# Mutating a nanobody against an MJ1316 domain protein

The target is an MJ1316 RNA cyclic group end recognition domain-containing protein from Cystobacterineae, and the sequence shown may be just one domain of it. The binder is a 123-residue nanobody.

Target sequence: MSHERFTTSREVYHRIRWDERFNSREFSIGYDAHGETLEEMPFNAFVPDGEIPWHRVWYFKQRHHIVWDRRERLDLLDSSQPPPA

Starting nanobody: EVQLVESGGGLVQPGGSLRLSCAASGFTLSKSSQSWVRQAPGKGLEWVATIKGSKYSPDYVDSVQGRFTISRDNAKKSLYLQMNSLRAEDTAVYYCARLDYSDDYAGSKRIKRGQGTLVTVSS

A model of the two together, with the target as the first chain:
């Protein structure tokens, strides 16, 4: 773990996209579209550098469980922690 | 059929430089996004850089920003990665890669890459 640095949403996206040990179909992305509430879309529907900028991505889920969260500074992607059954 | 062949890896001291090449065939290079990814021992693939069409600047993982430069030569059907100011943590097998869609898995993408070229950064 780096000494002061929290993984960015862009880094998490690319880990899920490019690490073949992840099944991208299991993931979803939570984002702020209009500043009122968070919305959610399937990981594979997200367009990098598209309409939703990286700073508006707030969380990633795997099988409905949060694995990265910007507000809580939660990062479980590298932990080998399995999702709850 | 898409073919990607990486070359140019080797042993280099910290602070040194290497230039990786990727010979690409079986698709139109100038109309595709192309990436470099890398895999350190015991780890999964890590995205390094992507070059898109001429309307977009290349994009880099933060740890290599300012040190690595991705480029392509459409006439030679080649993709390049210039790596400067190399560090021990850059040690990895580097792959030239693209994402291929599969109609059998809606929304899924498959990674197409070559055999890789080893970069070792050590004193």
């Amino acid at each position: 773990m780096s000494h002061e640095r929290f993984t960015t949403s862009r880094e998490v996206y690319h880990r899920i996209r490019w690490d073949e040990r992840f099944n991208s179909r299991e993931f979803s992305i939570g984002y702020d579209a209009h500043g009122e509430t968070l919305e959610e879309m399937p990981f594979n529907a997200f367009v990098p550098d598209g309409e939703i900028p990286w700073h508006r991505v707030w969380y990633f889920k795997q099988r409905h469980h949060i694995v990265w969260d910007r507000r809580e500074r939660l990062d479980l992607l590298d932990s080998s922690q399995p999702p709850p059954a | 059929e898409v073919q990607l062949v990486e070359s140019g890896g080797g042993l280099v001291q910290p602070g040194g430089s290497l230039r990786l090449s990727c010979a690409a065939s079986g698709f139109t290079l100038s109309k595709s996004s192309q990436s470099w990814v890398r895999q350190a021992p015991g780890k999964g693939l890590e995205w390094v850089a992507t070059i898109k069409g001429s309307k977009y600047s290349p994009d880099y993982v933060d740890s290599v920003q300012g040190r690595f430069t991705i480029s392509r030569d459409n006439a030679k059907k080649s993709l390049y990665l210039q790596m400067n100011s190399l560090r021990a943590e850059d040690t990895a097998v580097y792959y030239c890669a693209r994402l291929d869609y599969s109609d059998d898995y809606a929304g899924s993408k498959r990674i197409k890459r070559g055999q890789g070229t080893l970069v070792t950064v050590s004193s």

The target site is largely helical. It includes basic residues (Arg10, Arg15, Arg17, Arg25), acidic ones (Glu11, Asp19, Glu20), the rings of His14 and Trp18, and polar Asn23 and Ser24.

Numbering runs sequentially along each chain, without an antibody scheme, and CDR1 to CDR3 are the nanobody's variable loops. All structures and effects described here are a structural model's predictions, plausible but untested by experiment. The starting design, which has no reliable placement on the target, is the first running best.

## Variant 1: Tyr105Trp and Ser108Thr

What is modeled here is Tyr105Trp with Ser108Thr, and the pair appears to impair binding. These CDR3 mutations enlarge an aromatic side chain and add a methyl group beside a hydroxyl. Neither design docks reliably, so contacts cannot explain the difference.

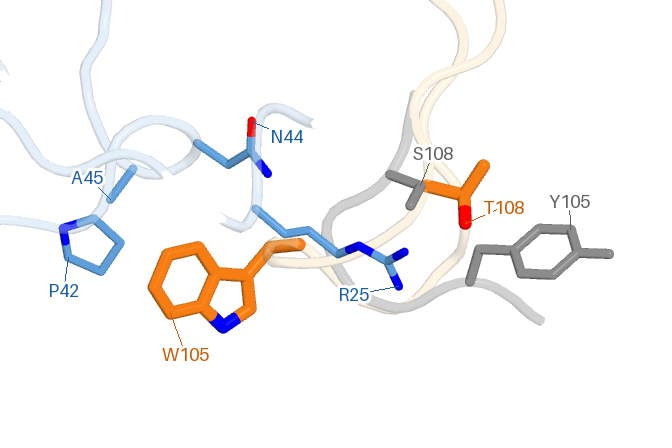
Tyr105Trp and Ser108Thr near target Arg25, Pro42 and Asn44, with old side chains overlaid in gray, new ones in orange and target residues in blue. The close-ups each come from a single predicted structure, whose polar contacts are dashed; only those that persist from model to model count as bonds in the text.

## Variant 2: Leu99Arg and Lys109Asn

Binding under Leu99Arg and Lys109Asn is predicted to be impaired. CDR3 gains a positive charge at 99 and loses one at 109, while the nanobody's placement stays uncertain.

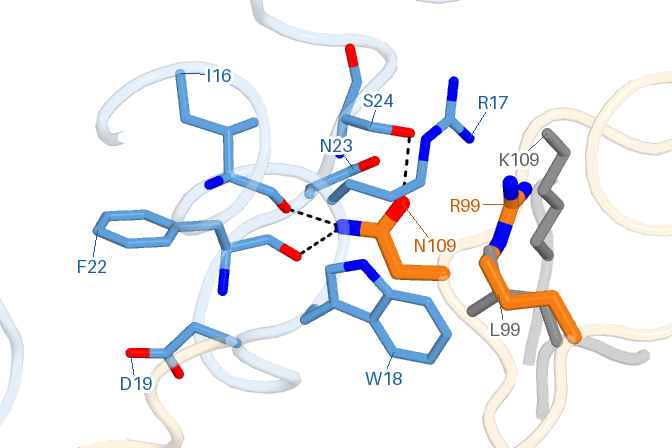
Leu99Arg and Lys109Asn, with the old binder overlaid, near target Arg17, Trp18 and Asn23.

## Variant 3: Leu99Tyr and Ala106Tyr

As a variant of the running best, Leu99Tyr with Ala106Tyr is a weaker predicted binder. Tyrosines are common in antibody interfaces, but adding these to CDR3 yields no convincing binding mode.

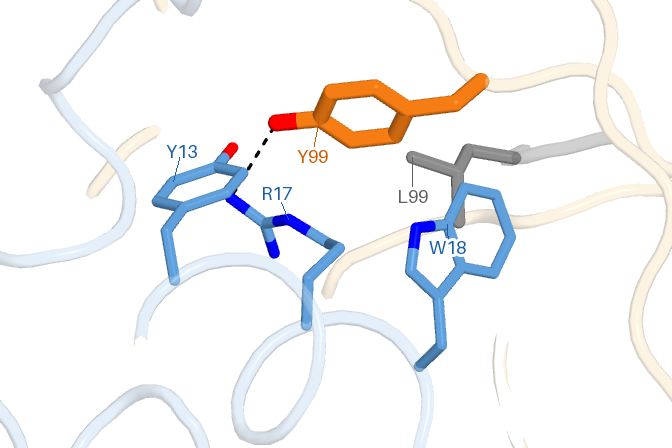
Leu99Tyr near target Tyr13, Arg17 and Trp18.

## Variant 4: Asp59Asn, Lys109Tyr and Ile111Asn

Modeled together, Asp59Asn, Lys109Tyr and Ile111Asn appear to weaken binding. CDR2 loses a negative charge, while CDR3 loses a positive one and trades a hydrophobic side chain for an amide. The complex is too uncertain to suggest a cause.

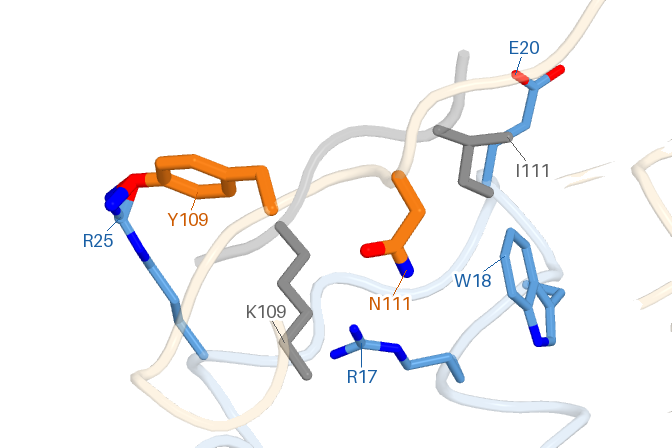
Lys109Tyr and Ile111Asn near target Arg17, Trp18, Glu20 and Arg25.

## Variant 5: Tyr105Pro, Ser108Glu and Lys109Asn

Under Tyr105Pro, Ser108Glu and Lys109Asn, computed binding is impaired. Proline restricts the CDR3 backbone and the other mutations make the loop more negative, without settling the nanobody onto the target.

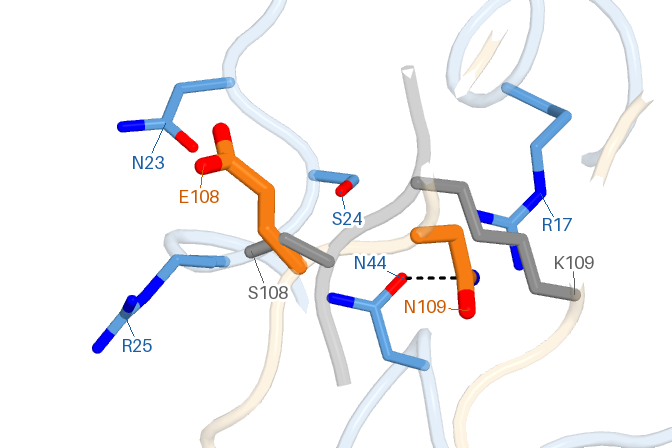
Ser108Glu and Lys109Asn near target Arg17, Asn23, Ser24 and Arg25.

## Variant 6: Ser108Glu and Ile111Val

The variant carrying Ser108Glu and Ile111Val is expected to bind more weakly than the running best. CDR3 gains a carboxylate and loses a little hydrophobic bulk, but there are no trustworthy contacts to interpret.

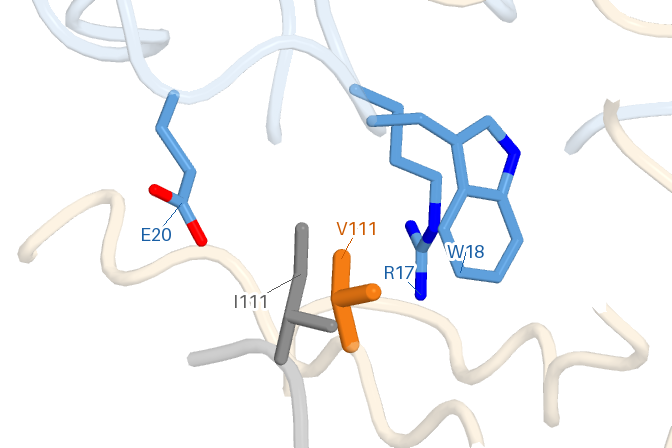
Ile111Val near target Arg17, Trp18 and Glu20.

## Variant 7: Leu99Arg and Ser108Asp

This case models Leu99Arg with Ser108Asp, which appears to impair binding. Placing opposite charges in CDR3 leaves the docking unresolved.

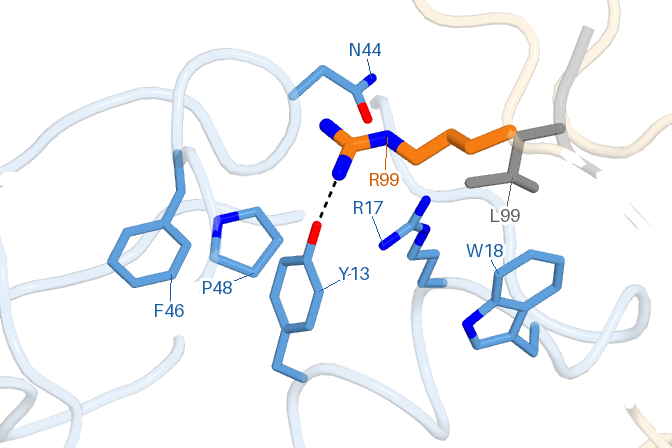
Leu99Arg near target Tyr13, Arg17, Trp18 and Phe46.

## Variant 8: Ser108Gly and Ile111Val

With Ser108Gly and Ile111Val, predicted binding is reduced. Both shrink CDR3 side chains, and glycine allows more backbone freedom. No dependable interface emerges, and the starting design remains the running best.

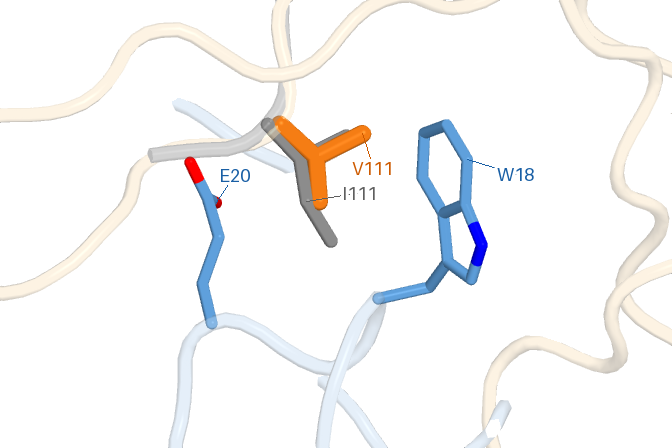
Ile111Val, with the old binder overlaid, near target Trp18 and Glu20.

## Variant 9: Ser33Asp, Leu99Arg and Lys109Asn

Combining Ser33Asp, Leu99Arg and Lys109Asn gives a stronger predicted binder, and one with a defined placement. In CDR1, Asp33 forms a salt bridge with target Arg17 and rests against target Trp18. In CDR3, Arg99 lies against both residues and hydrogen-bonds to the Arg17 backbone. Binder Asn109 contacts target Asn23 and hydrogen-bonds to the target's Ser24 and Phe22 backbone.

Only Ser33Asp separates this design from variant 2, so the aspartate makes the difference in this background. Its negative charge plausibly anchors target Arg17 and offsets the repulsion between that residue and binder Arg99. All three mutations are carried forward.

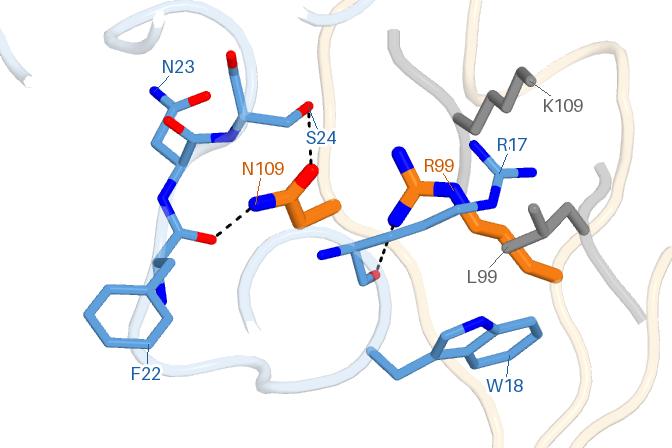
Leu99Arg and Lys109Asn near target Arg17, Trp18, Phe22, Asn23 and Ser24.

## Variant 10: Gln34Met and Ile111Val

What is modeled next is Gln34Met with Ile111Val, and it appears to enhance binding. Position 34 in CDR1 only grazes target Trp18 before and after, and Val111 sits against target Trp18 and Glu20 as isoleucine did.

The contacts change elsewhere. The backbone of binder Tyr60 gains a hydrogen bond to target Arg10, and binder Arg113 settles against target Glu20. Meanwhile, binder Asp104 loses a salt bridge with target Arg17, and Asn109 loses its bond to the target's Phe22 backbone. This suggests an adjusted fit, though neither mutation can be credited alone. Both are kept.

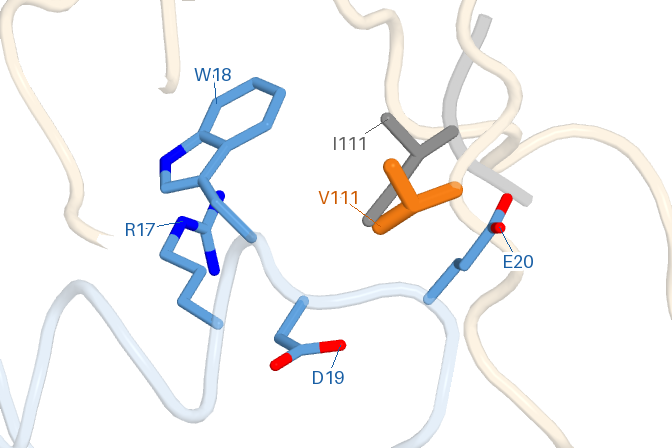
Ile111Val near target Arg17, Trp18, Asp19 and Glu20.

## Variant 11: Tyr101Ser

Binding under Tyr101Ser is predicted to improve. The CDR3 tyrosine hydrogen-bonds to target Arg17, whereas serine makes no lasting target contact. Binder Asp59 also loses a hydrogen bond to target His14.

These losses do not explain the gain. A smaller residue might ease crowding around Arg17, but that is conjecture. Ser101 joins the running best.

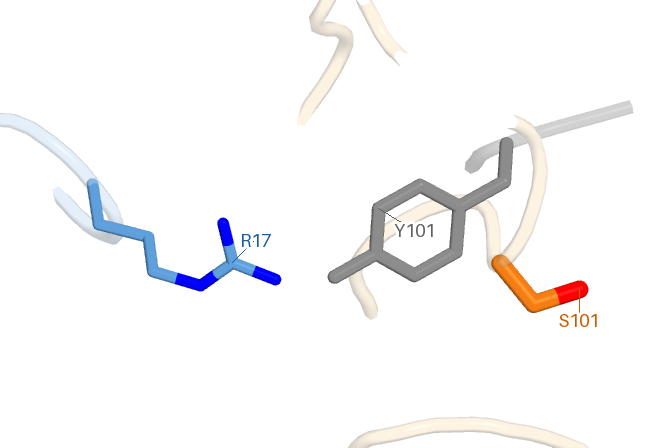
Tyr101Ser near target Arg17.

## Variant 12: Asp59Ile

As a variant of the running best, Asp59Ile is predicted to bind about equally well. The CDR2 aspartate forms a salt bridge with target Arg10 but also lies near negatively charged target Asp49. Isoleucine merely brushes target Arg10 and His14. Losing an attraction and a repulsion together may roughly cancel out. The running best keeps Asp59.

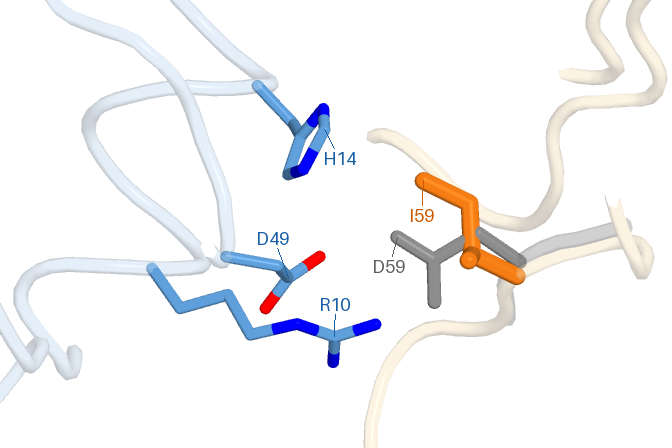
Asp59Ile near target Arg10, His14 and Asp49.

## Variant 13: Lys52Glu and Asp59Ile

Modeled as a pair, Lys52Glu and Asp59Ile appear to enhance binding. Ile59 again trades the salt bridge for light contact with target Arg10 and His14. Position 52, also in CDR2, has no persistent target contact as either residue, but binder Thr50 now presses against target Trp18.

Comparison with variant 12 points to Lys52Glu, at least alongside Ile59. Its effect is presumably indirect, perhaps a shift in CDR2 or a better charge match to the site's arginines. Both mutations are carried forward.

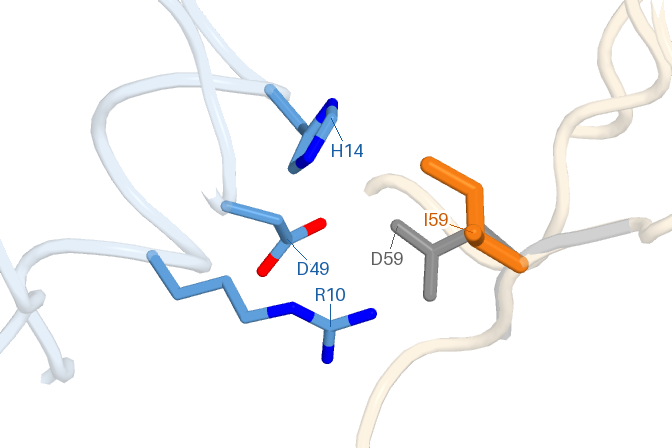
Asp59Ile, one of this variant's mutations, near target Arg10, His14 and Asp49.

## Variant 14: Ser35Ile, Asn109Asp and Val111Trp

Under Ser35Ile, Asn109Asp and Val111Trp, predicted binding is severely impaired, and the nanobody no longer docks reliably. In the running best, Ser35 of CDR1 lies against target Trp18 and hydrogen-bonds to it. Val111 meets target Trp18 and Glu20, while Asn109 only skims target Asn23 and Ser24.

Isoleucine removes the hydroxyl at 35 and tryptophan adds considerable bulk at 111, so either could spoil the fit around Trp18. This variant cannot apportion the loss, and none of its mutations is kept.

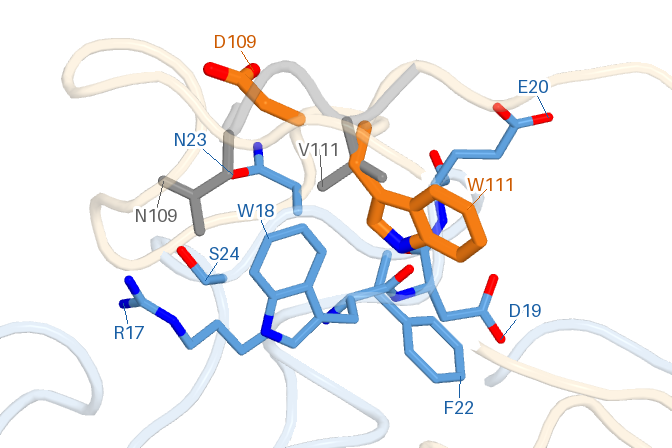
Val111Trp and Asn109Asp in an overlay near target Trp18, Glu20, Asn23 and Ser24.

## Variant 15: Asn109Asp

Asn109Asp alone gives a predicted binder about as effective as the running best. The slight contacts with target Asn23 and Ser24 disappear at little apparent cost. This suggests that the loss in variant 14 involves Ser35Ile, Val111Trp or both. Asn109 stays.

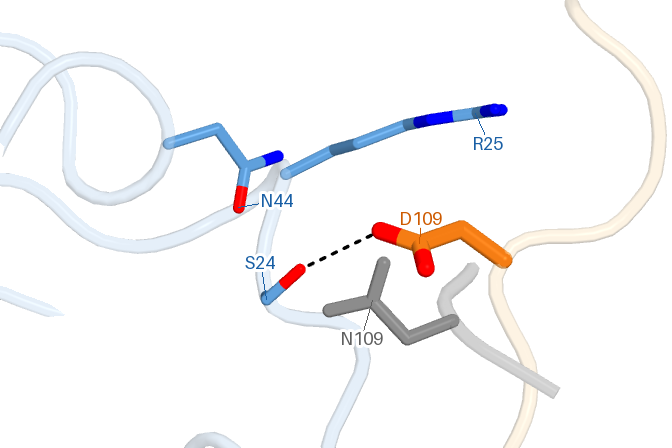
Asn109Asp near target Ser24, Arg25 and Asn44.

## Variant 16: Ile59Leu, Gly107Asn and Ser108Arg

Here the model carries Ile59Leu, Gly107Asn and Ser108Arg, which appear to leave binding essentially unaffected. Leu59 brushes target Arg10 and His14 as isoleucine does, and also Asp49. In CDR3, Asn107 retains glycine's backbone hydrogen bond to target Asn23. Ser108 grazes target Asn23 and Arg25, and Arg108 only the former.

Contacts that are marginal or made through the backbone probably place few demands on side chains. The running best is unchanged.

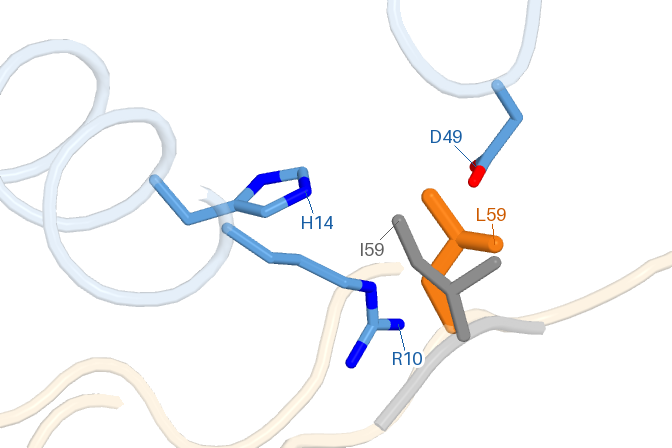
Ile59Leu near target Arg10, His14 and Asp49.

## Variant 17: Gly107Ser

Binding under Gly107Ser is predicted to be roughly preserved. The backbone hydrogen bond to target Asn23 gives way to a glancing contact with target Arg25, suggesting that the bond contributes little. Gly107 is retained.

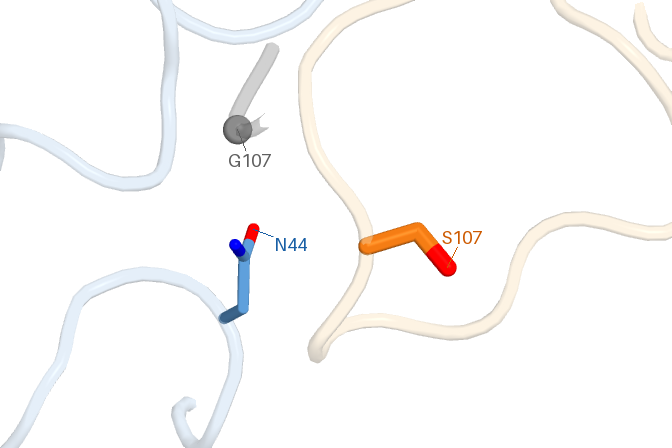
Gly107Ser, with the old binder overlaid, near target Asn44.

## The final design

The overall best is variant 13, which carries Ser33Asp, Gln34Met, Lys52Glu, Asp59Ile, Leu99Arg, Tyr101Ser, Lys109Asn and Ile111Val. It is predicted to bind far better than the starting design, through a confidently modeled interface.

Final nanobody: EVQLVESGGGLVQPGGSLRLSCAASGFTLSKSDMSWVRQAPGKGLEWVATIEGSKYSPIYVDSVQGRFTISRDNAKKSLYLQMNSLRAEDTAVYYCARRDSSDDYAGSNRVKRGQGTLVTVSS

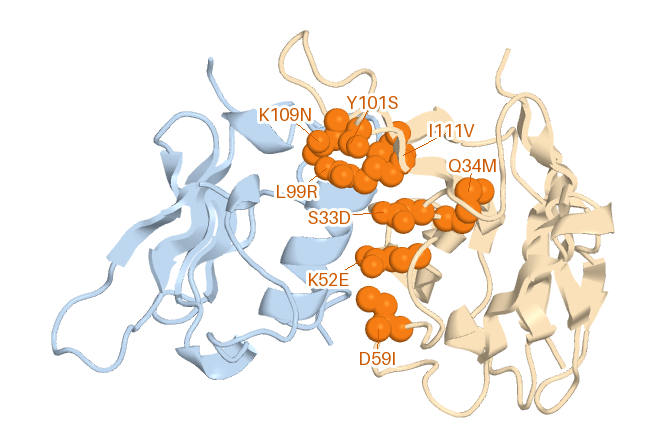
The whole final complex, with the target pale blue, the binder pale orange and side chains that differ from the start as orange spheres.

## What this target wants from a binder

The predictions favor a close fit around target Trp18, supplied by binder Asp33, Ser35, Trp47, Thr50, Ala97, Arg99 and Val111. Small hydroxyl side chains at 35 and 50 provide hydrogen bonds, and compact hydrophobic ones at 97 and 111 provide packing. At neighboring target Arg17, they favor an acid at binder position 33 alongside Arg99, an arginine that appears only in weaker predicted binders when the acid is absent.

The framework also carries part of the modeled interface, although no variant tests it. Binder Asp62 and Arg113 form salt bridges with target Arg10 and Glu20, respectively. Binder Leu45, Trp47 and Val61 lie against target Arg15, His14 and Glu11, in that order, and the backbones of Leu45 and Tyr60 hydrogen-bond to target arginines.

Away from direct contact, the predictions prefer serine to tyrosine at binder position 101 and, with Ile59 present, glutamate to lysine at 52. Once the interface is established, positions 59 and 107 to 109 tolerate the substitutions tried. What the predictions most disfavor is added bulk at 35 and 111 together, probably because it disrupts the fit around target Trp18.